# Designing an antibody Fv against Bacillota acylphosphatase

Target, acylphosphatase from Bacillota: MRKRILFYGRVQGVGFRYSSYTEANLIGLTGWVRNLSDGTVEMEVQGTKEKIQQLIENISSQRFISIEYKEEEQIEEIEEEGFEIR

Starting Fv, with heavy (H:) and light (L:) chains each numbered sequentially: VH: QVQLQESGAEVMKPGASVKISCKATGYTFTDYYMEWMKQRPGGGLEYIGEINPKNGNTYYNEKFKGKATFTADTSSNTAYMQLSSLTSEDSAVYYCARSENVNFYWGQGTTLTVSS VL: DIELTQSPATLSVTPGDSVSLSCRASQSIVDDLHWYQQKSHEPPRLLIKYASELLSGIPSRFSGSGSGTDFTLSINSVETEDFGMYFCGQSWVGPWTFGGGTKLEIK

Predicted starting complex, target first:
């Protein structure tokens, strides 16, 4: 499955992109993450439901990161390799 | 207008403790983390840690665990940092700051001098 | 922790000169490098975020470049108000860490 996720809270300037990049590549998820100008973080992530949930849990466990709210949308899968920073 | 007013300069003896205050005005105190920074003369900044005034939760940089203790008083919109067991290594300017991404709204700084 | 090494420690220049300040990270931080200016007896202020994004109200003579481990702050035609300390800071991985600074001083 593939999801688009918007993360709200203390998510920029706190290592969110680093944590997403390292964890997603470690557990075998594909996609990307970027900062938006409104202070949110946008992610597209593809893999099994269980691995996507594990990624979000691992990011949320970082004490410096504070996810207050997220919006999720399931989107169409694409063929891609790796997880990138945009 | 965001304003952070720190307590005045302190001269302390080794082994003492000091408590630096940071009074916030111009915003909702409980909506933002309060950050604490250290700057030695001629040196760069060191991040000490933070407190969330809404719930009292703290994060301490490992370098400052056991040295610094943060509290916040929501009735006076004031954050505090206590530094314990002072040594000459603690002589520095200490800033409180409100972070917004990588931008900081700084207090004016509190100069601490520890001399024997 | 990510170490940031700034060079040179001091730059002595005449107003009107153009200068470049270097910041090197101990590992790749992609573009999570920010530049701050600190004048005497003042707290730092943010000039450039994410390597190259100039903040509103900062003069266009300031620019930033670089990615990965090597970053540069450039000042095109230094003005008298530009003298002071310049720090880089990273937000790629917690905790926030900062460079030791470059002092820009009048020759």
């Amino acid at each position: 499955m593939r999801k688009r996720i918007l993360f709200y809270g203390r998510v920029q300037g706190v290592g969110f992109r680093y944590s997403s990049y390292t964890e997603a590549n470690l557990i075998g998820l594909t996609g990307w993450v970027r900062n938006l100008s409104d202070g949110t973080v946008e992610m597209e992530v593809q893999g099994t439901k269980e691995k996507i949930q594990q990624l979000i849990e691992n990011i949320s466990s970082q004490r410096f990161i504070s996810i207050e709210y997220k919006e999720e949308e399931q989107i169409e899968e694409i063929e891609e390799e790796g997880f990138e920073i945009r | 207008q965001v304003q952070l007013q720190e307590s005045g300069a302190e001269v302390m003896k080794p082994g003492a403790s000091v408590k630096i205050s940071c009074k916030a005005t111009g915003y909702t105190f409980t909506d933002y983390y309060m950050e604490w920074m250290k700057q030695r003369p001629g040196g760069g900044l060191e991040y000490i840690g933070e407190i969330n005034p809404k719930n009292g939760n703290t994060y301490y940089n490992e370098k400052f665990k056991g040295k610094a203790t943060f509290t916040a008083d929501t009735s006076s919109n004031t954050a505090y940092m206590q530094l314990s067991s002072l040594t000459s290594e603690d002589s520095a300017v200490y800033y409180c700051a409100r972070s917004e991404n990588v931008n900081f709204y700084w207090g004016q700084g509190t100069t601490l001098t520890v001399s024997s | 922790d990510i170490e940031l090494t700034q060079s040179p420690a001091t730059l002595s220049v005449t107003p009107g000169d153009s200068v470049s300040l270097s910041c090197r990270a101990s590992q790749s931080i992609v573009d999570d490098l920010h530049w701050y200016q600190q004048k005497s007896h003042e707290p730092p202020r943010l000039l450039i975020k994410y390597a190259s994004e100039l903040l509103s109200g900062i003069p266009s003579r300031f620019s930033g470049s670089g990615s990965g481990t090597d970053f540069t702050l450039s000042i095109n035609s230094v003005e008298t108000e530009d003298f002071g300390m310049y720090f880089c800071g990273q937000s790629w991985v917690g905790p926030w860490t900062f460079g030791g600074g470059t002092k820009l001083e009048i020759k």

All structures and outcomes here are computed predictions, and none comes from a laboratory measurement.

## Contacts with target Phe64 and Arg17

Round 1 makes the mutation H:Tyr59Met in CDR-H2, where the tyrosine packs against Phe64 in a target loop. The variant's predicted interaction loses strength against the running best, here the starting design. The model gives no reliable pose, so the reason is uncertain, but a flexible methionine may support Phe64 less well than a flat ring does.

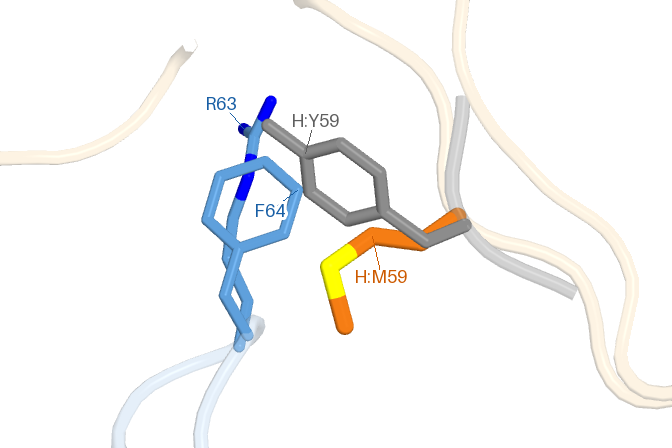
H:Tyr59Met near target Arg63 and Phe64, with the old side chain in gray, the new one in orange and target residues in blue. Only one of the repeated predictions is pictured each time, with dashes for its possible hydrogen bonds; some don't hold up in repeat predictions, and the text doesn't count them.

Round 2 tries L:Gly94Ala in CDR-L3, where the glycine makes no steady contact with the target. Predicted affinity improves, and the variant becomes the running best. The new methyl group rests against target Phe64, probably filling a small gap beside the ring. Alanine may also make the loop less flexible.

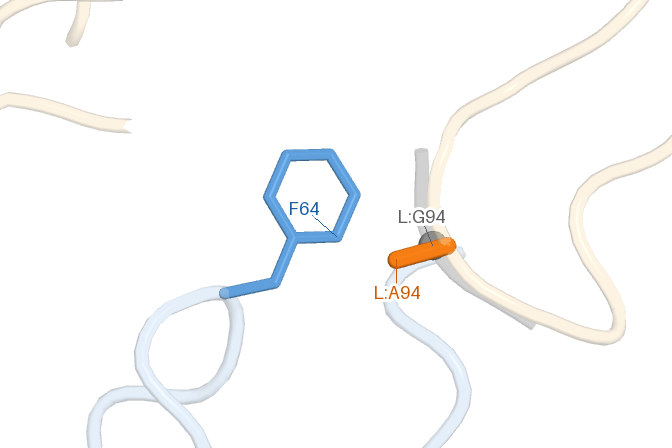
L:Gly94Ala beside target Phe64.

Round 3 tests L:Asp31Ile in CDR-L1. The aspartate forms a salt bridge with Arg17, on a target helix. Predicted affinity falls far below that of the running best. No dependable pose emerges, but isoleucine cannot pair with a positive charge, so losing the salt bridge is the likely cause.

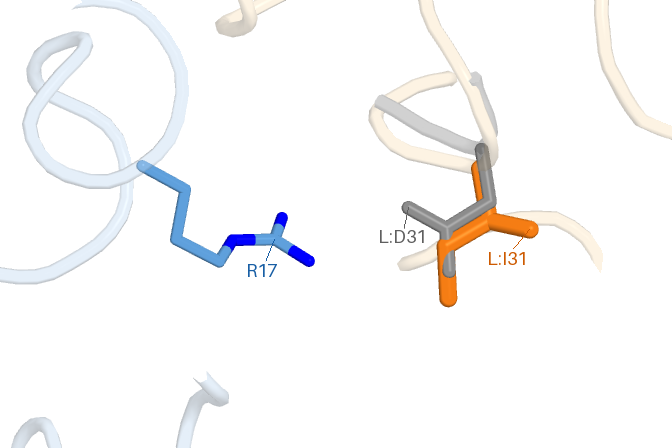
L:Asp31Ile beside target Arg17.

## The heavy-chain loops

Round 4 introduces H:Asn101Leu in CDR-H3. The asparagine packs against target Gln12 and hydrogen-bonds to it and to the backbone of Gly13. The mutation leaves the Fv a weaker predicted binder. Leucine lies against target Gly39 instead, and this nonpolar contact apparently does not repay the lost hydrogen bonds.

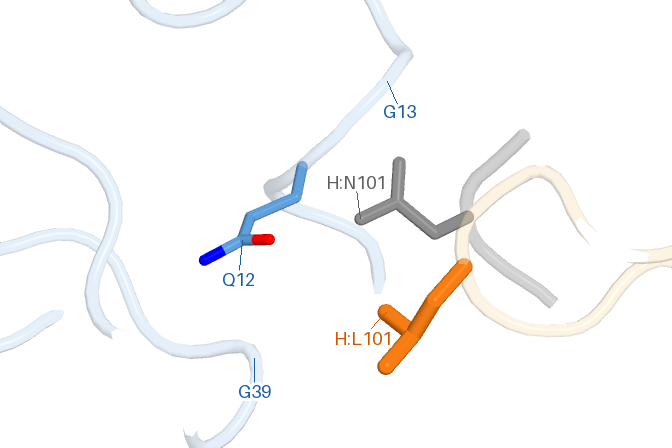
H:Asn101Leu with target Gln12, Gly13 and Gly39.

Round 5 makes H:Thr58Tyr in CDR-H2, at a residue that forms a backbone hydrogen bond to target Arg63. The modelled interaction keeps about the strength of the running best, and the mutation is not carried forward. Tyrosine only grazes Arg63, which suggests that the original bond contributes little and the larger ring finds nothing useful to cover.

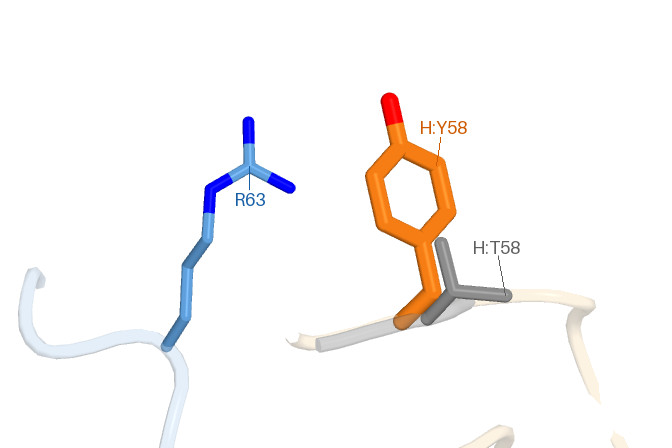
H:Thr58Tyr beside target Arg63.

Round 6 returns to the tyrosine that packs against target Phe64, with H:Tyr59Ser. Predicted affinity is sharply reduced. Serine still touches Phe64, but L:Trp96 loses its packing on that residue, and H:Asn101 loses its hydrogen bond to the target's Gly13 backbone. Taken with the methionine result, this suggests that the tyrosine ring helps seat Phe64 and keep other parts of the interface aligned.

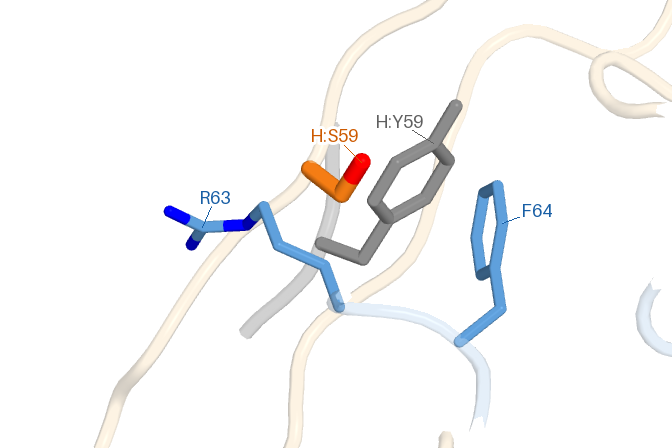
H:Tyr59Ser near target Arg63 and Phe64.

Round 7 tries H:Ser99Ala in CDR-H3, where the serine just brushes target Arg10. Computed affinity roughly matches the running best, which keeps its serine. Alanine has no steady target contact, so the hydroxyl seems to add little in this design.

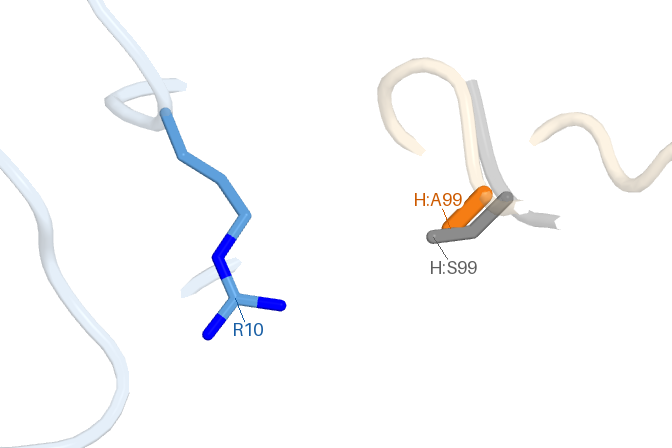
H:Ser99Ala near target Arg10.

## Light-chain contacts near target Asn35 and Ile85

Round 8 tests L:Tyr50Gln in CDR-L2. The tyrosine lightly touches target Gln12, Gly13, Arg17 and Asn35. The mutation leaves a binder that is predicted to be weaker, and it is dropped. Glutamine does form a hydrogen bond to Asn35, on a target strand, so the contacts do not readily explain the loss.

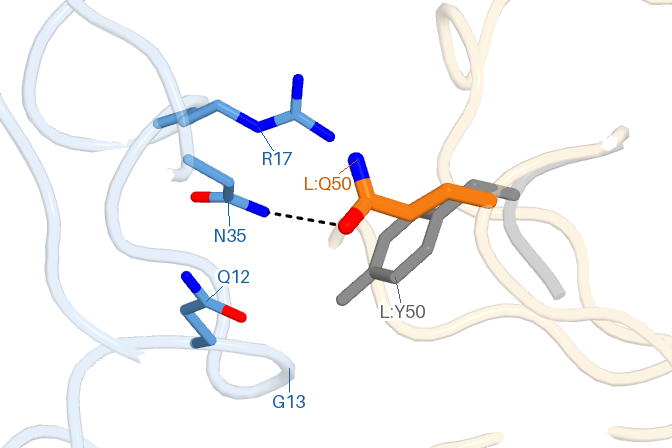
L:Tyr50Gln with target Gln12, Gly13, Arg17 and Asn35.

Round 9 introduces L:Val30Lys in CDR-L1, where the valine makes only glancing contact with target Ile85. The predicted interaction loses a great deal of strength against the running best. The model cannot place the complex with confidence. Lysine may interfere with the pairing of nearby L:Asp31 and L:Asp32 with target Arg17, or valine may help shape the loop.

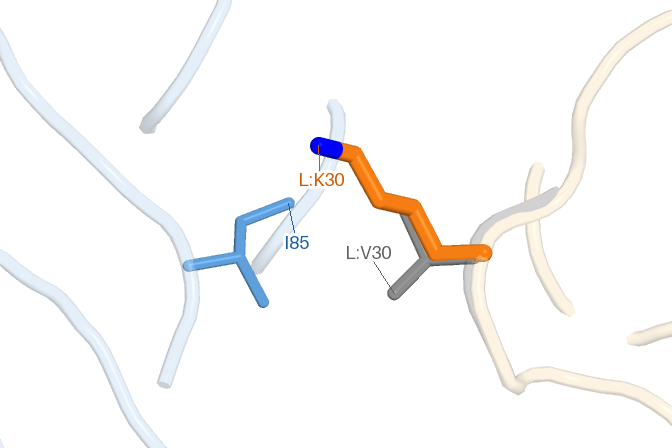
L:Val30Lys near target Ile85.

## Around target Arg10 and Arg63

Round 10 makes H:Glu50Tyr in CDR-H2. The glutamate forms a salt bridge with target Arg10 and packs against Phe64. Affinity is predicted to improve, making this the new running best. Tyrosine gives up the salt bridge, keeps the Phe64 contact and hydrogen-bonds to the backbone of target Arg63. Elsewhere, H:Ser99 gains a hydrogen bond to Arg10, and L:Tyr50 gains one to Asn35. An aromatic ring probably suits Phe64 better than a carboxylate does, and with H:Glu35 available to pair with Arg10, the charge at this position may be dispensable.

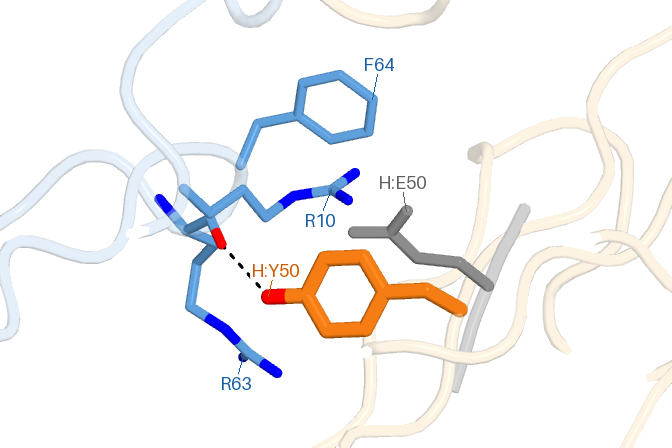
H:Glu50Tyr with target Arg10, Arg63 and Phe64.

Round 11 tries H:Ser99Phe, replacing a serine that now hydrogen-bonds to target Arg10. Computed affinity increases relative to the running best, and the mutation is carried forward. Phenylalanine packs against target Gly13 and Val14, while H:Asn101 loses its contacts with Gln12 and Gly13. Glycine leaves the target backbone open to a flat ring, and valine offers a nonpolar neighbour. This packing, which alanine did not provide, appears to outweigh the lost polar contacts.

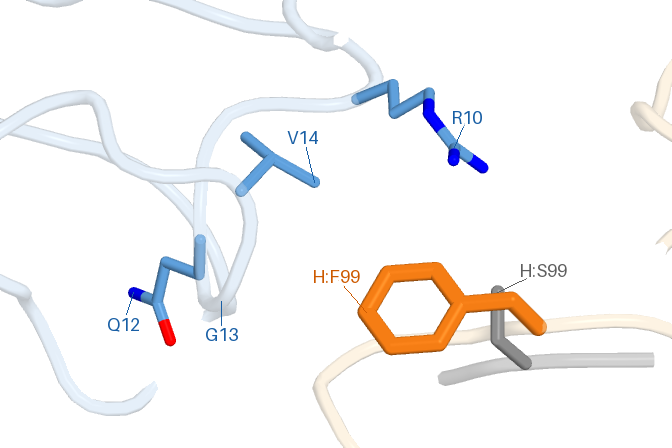
H:Ser99Phe with target Arg10, Gln12, Gly13 and Val14.

Round 12 tests H:Tyr50His. In the running best, this tyrosine packs against target Arg63 and Phe64 and hydrogen-bonds to the Arg63 backbone. The mutation leaves an about equally good predicted binder, and tyrosine stays. Histidine loses the packing on Arg63 but retains the hydrogen bond and the Phe64 contact. What matters here seems to be a ring that can also donate a hydrogen bond.

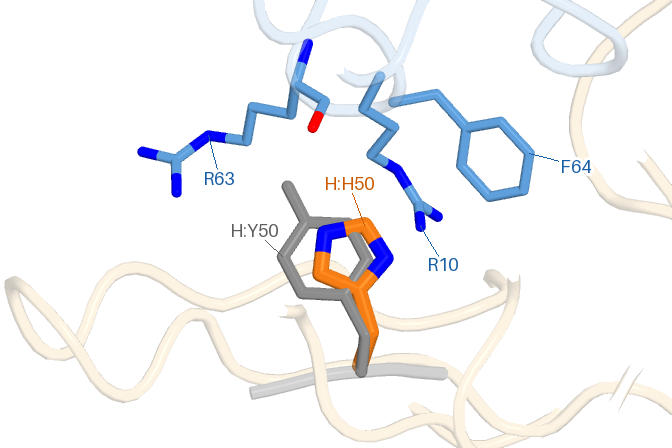
H:Tyr50His with target Arg10, Arg63 and Phe64.

## Across the light-chain loops

Round 13 introduces L:Asp32Glu in CDR-L1, where the aspartate forms a salt bridge with target Arg17. The modelled interaction gains strength, and the variant takes over as the running best. Glutamate keeps the salt bridge and also packs against Arg17. Its extra methylene probably lets it lie along the arginine while the charges stay paired.

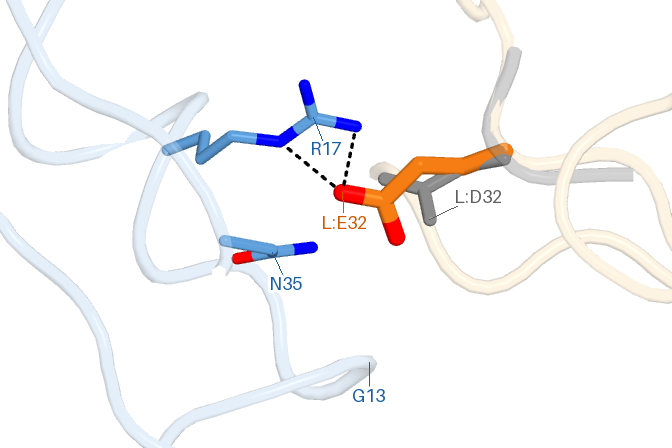
L:Asp32Glu with target Gly13, Arg17 and Asn35.

Round 14 makes L:Tyr50Thr, at a tyrosine that now hydrogen-bonds to target Asn35. Predicted affinity is essentially unchanged, and the mutation is not kept. Threonine makes no steady target contact. Since glutamine bonded to Asn35 in an earlier design and still fared worse, that hydrogen bond appears to be worth little.

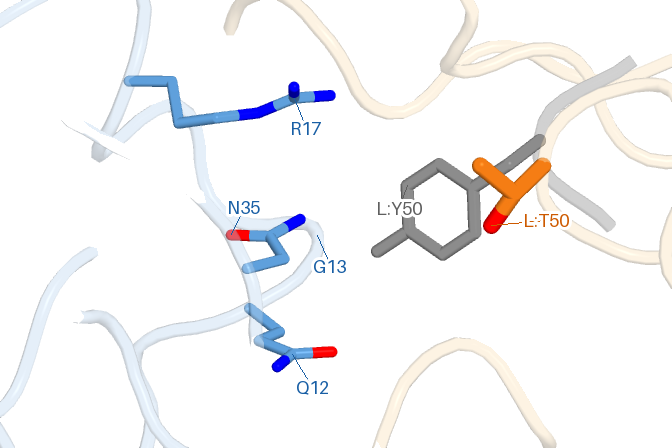
L:Tyr50Thr with target Gln12, Gly13, Arg17 and Asn35.

Round 15 tries L:Ala94Ser, where the alanine packs against target Phe64. Computed affinity is about level with the running best, so alanine remains. Serine makes the same contact, suggesting that a small side chain is enough and a hydroxyl neither helps nor hinders much.

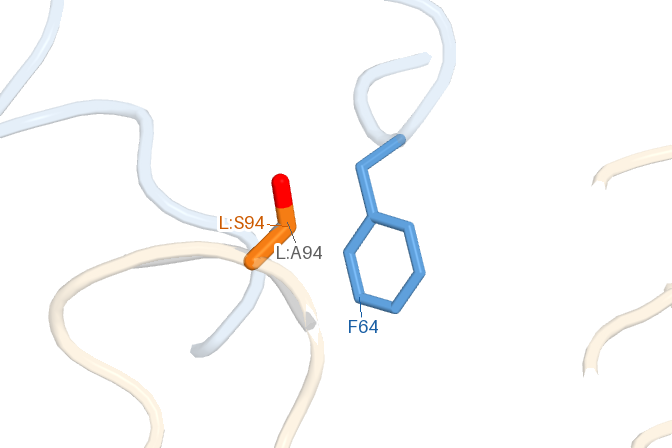
L:Ala94Ser beside target Phe64.

## The complete interface

The best design overall carries H:Glu50Tyr + H:Ser99Phe + L:Asp32Glu + L:Gly94Ala. It is predicted to bind far more strongly than the starting Fv, and its interface is modelled with confidence.

Final sequences: VH: QVQLQESGAEVMKPGASVKISCKATGYTFTDYYMEWMKQRPGGGLEYIGYINPKNGNTYYNEKFKGKATFTADTSSNTAYMQLSSLTSEDSAVYYCARFENVNFYWGQGTTLTVSS VL: DIELTQSPATLSVTPGDSVSLSCRASQSIVDELHWYQQKSHEPPRLLIKYASELLSGIPSRFSGSGSGTDFTLSINSVETEDFGMYFCGQSWVAPWTFGGGTKLEIK

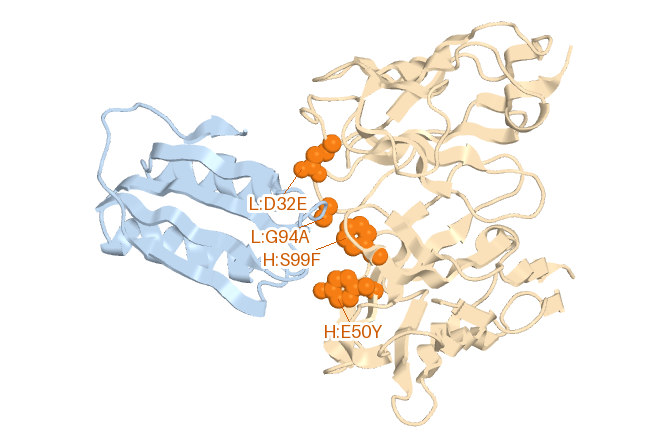
The whole final complex, with the target in pale blue, the binder in pale orange and the side chains that differ from the start as orange spheres.

## What this target wants from a binder

Around target Phe64, the predictions favor aromatic rings and close packing. They prefer tyrosine at H:59, a ring that can hydrogen-bond to the Arg63 backbone at H:50 (tyrosine or histidine), and a small side chain at L:94 (alanine or serine). Framework H:Tyr47 and CDR-L3's L:Trp96 complete this cluster, though neither was varied.

At target Arg17, the predictions favor acidic partners, with aspartate at L:31 and the longer glutamate at L:32. Over target Gly13 and Val14, they favor phenylalanine at H:99, even at the expense of nearby hydrogen bonds.

Other contacts are present in both the starting and final models but remain untested. H:Glu35 pairs with target Arg10, and H:Tyr33 packs against it. L:Trp92 covers Arg17, Tyr18 and Ile85, L:Val93 touches Tyr18, and L:Ser91 and L:Trp96 meet Gly13.

The predictions argue most strongly against serine at H:59, isoleucine in place of the acid at L:31, and lysine at L:30. They also disfavor methionine at H:59 and, in the earlier design where they were tried, leucine at H:101 and glutamine at L:50. A hydrogen bond to target Asn35 or a bulkier residue at H:58 brings no evident predicted benefit.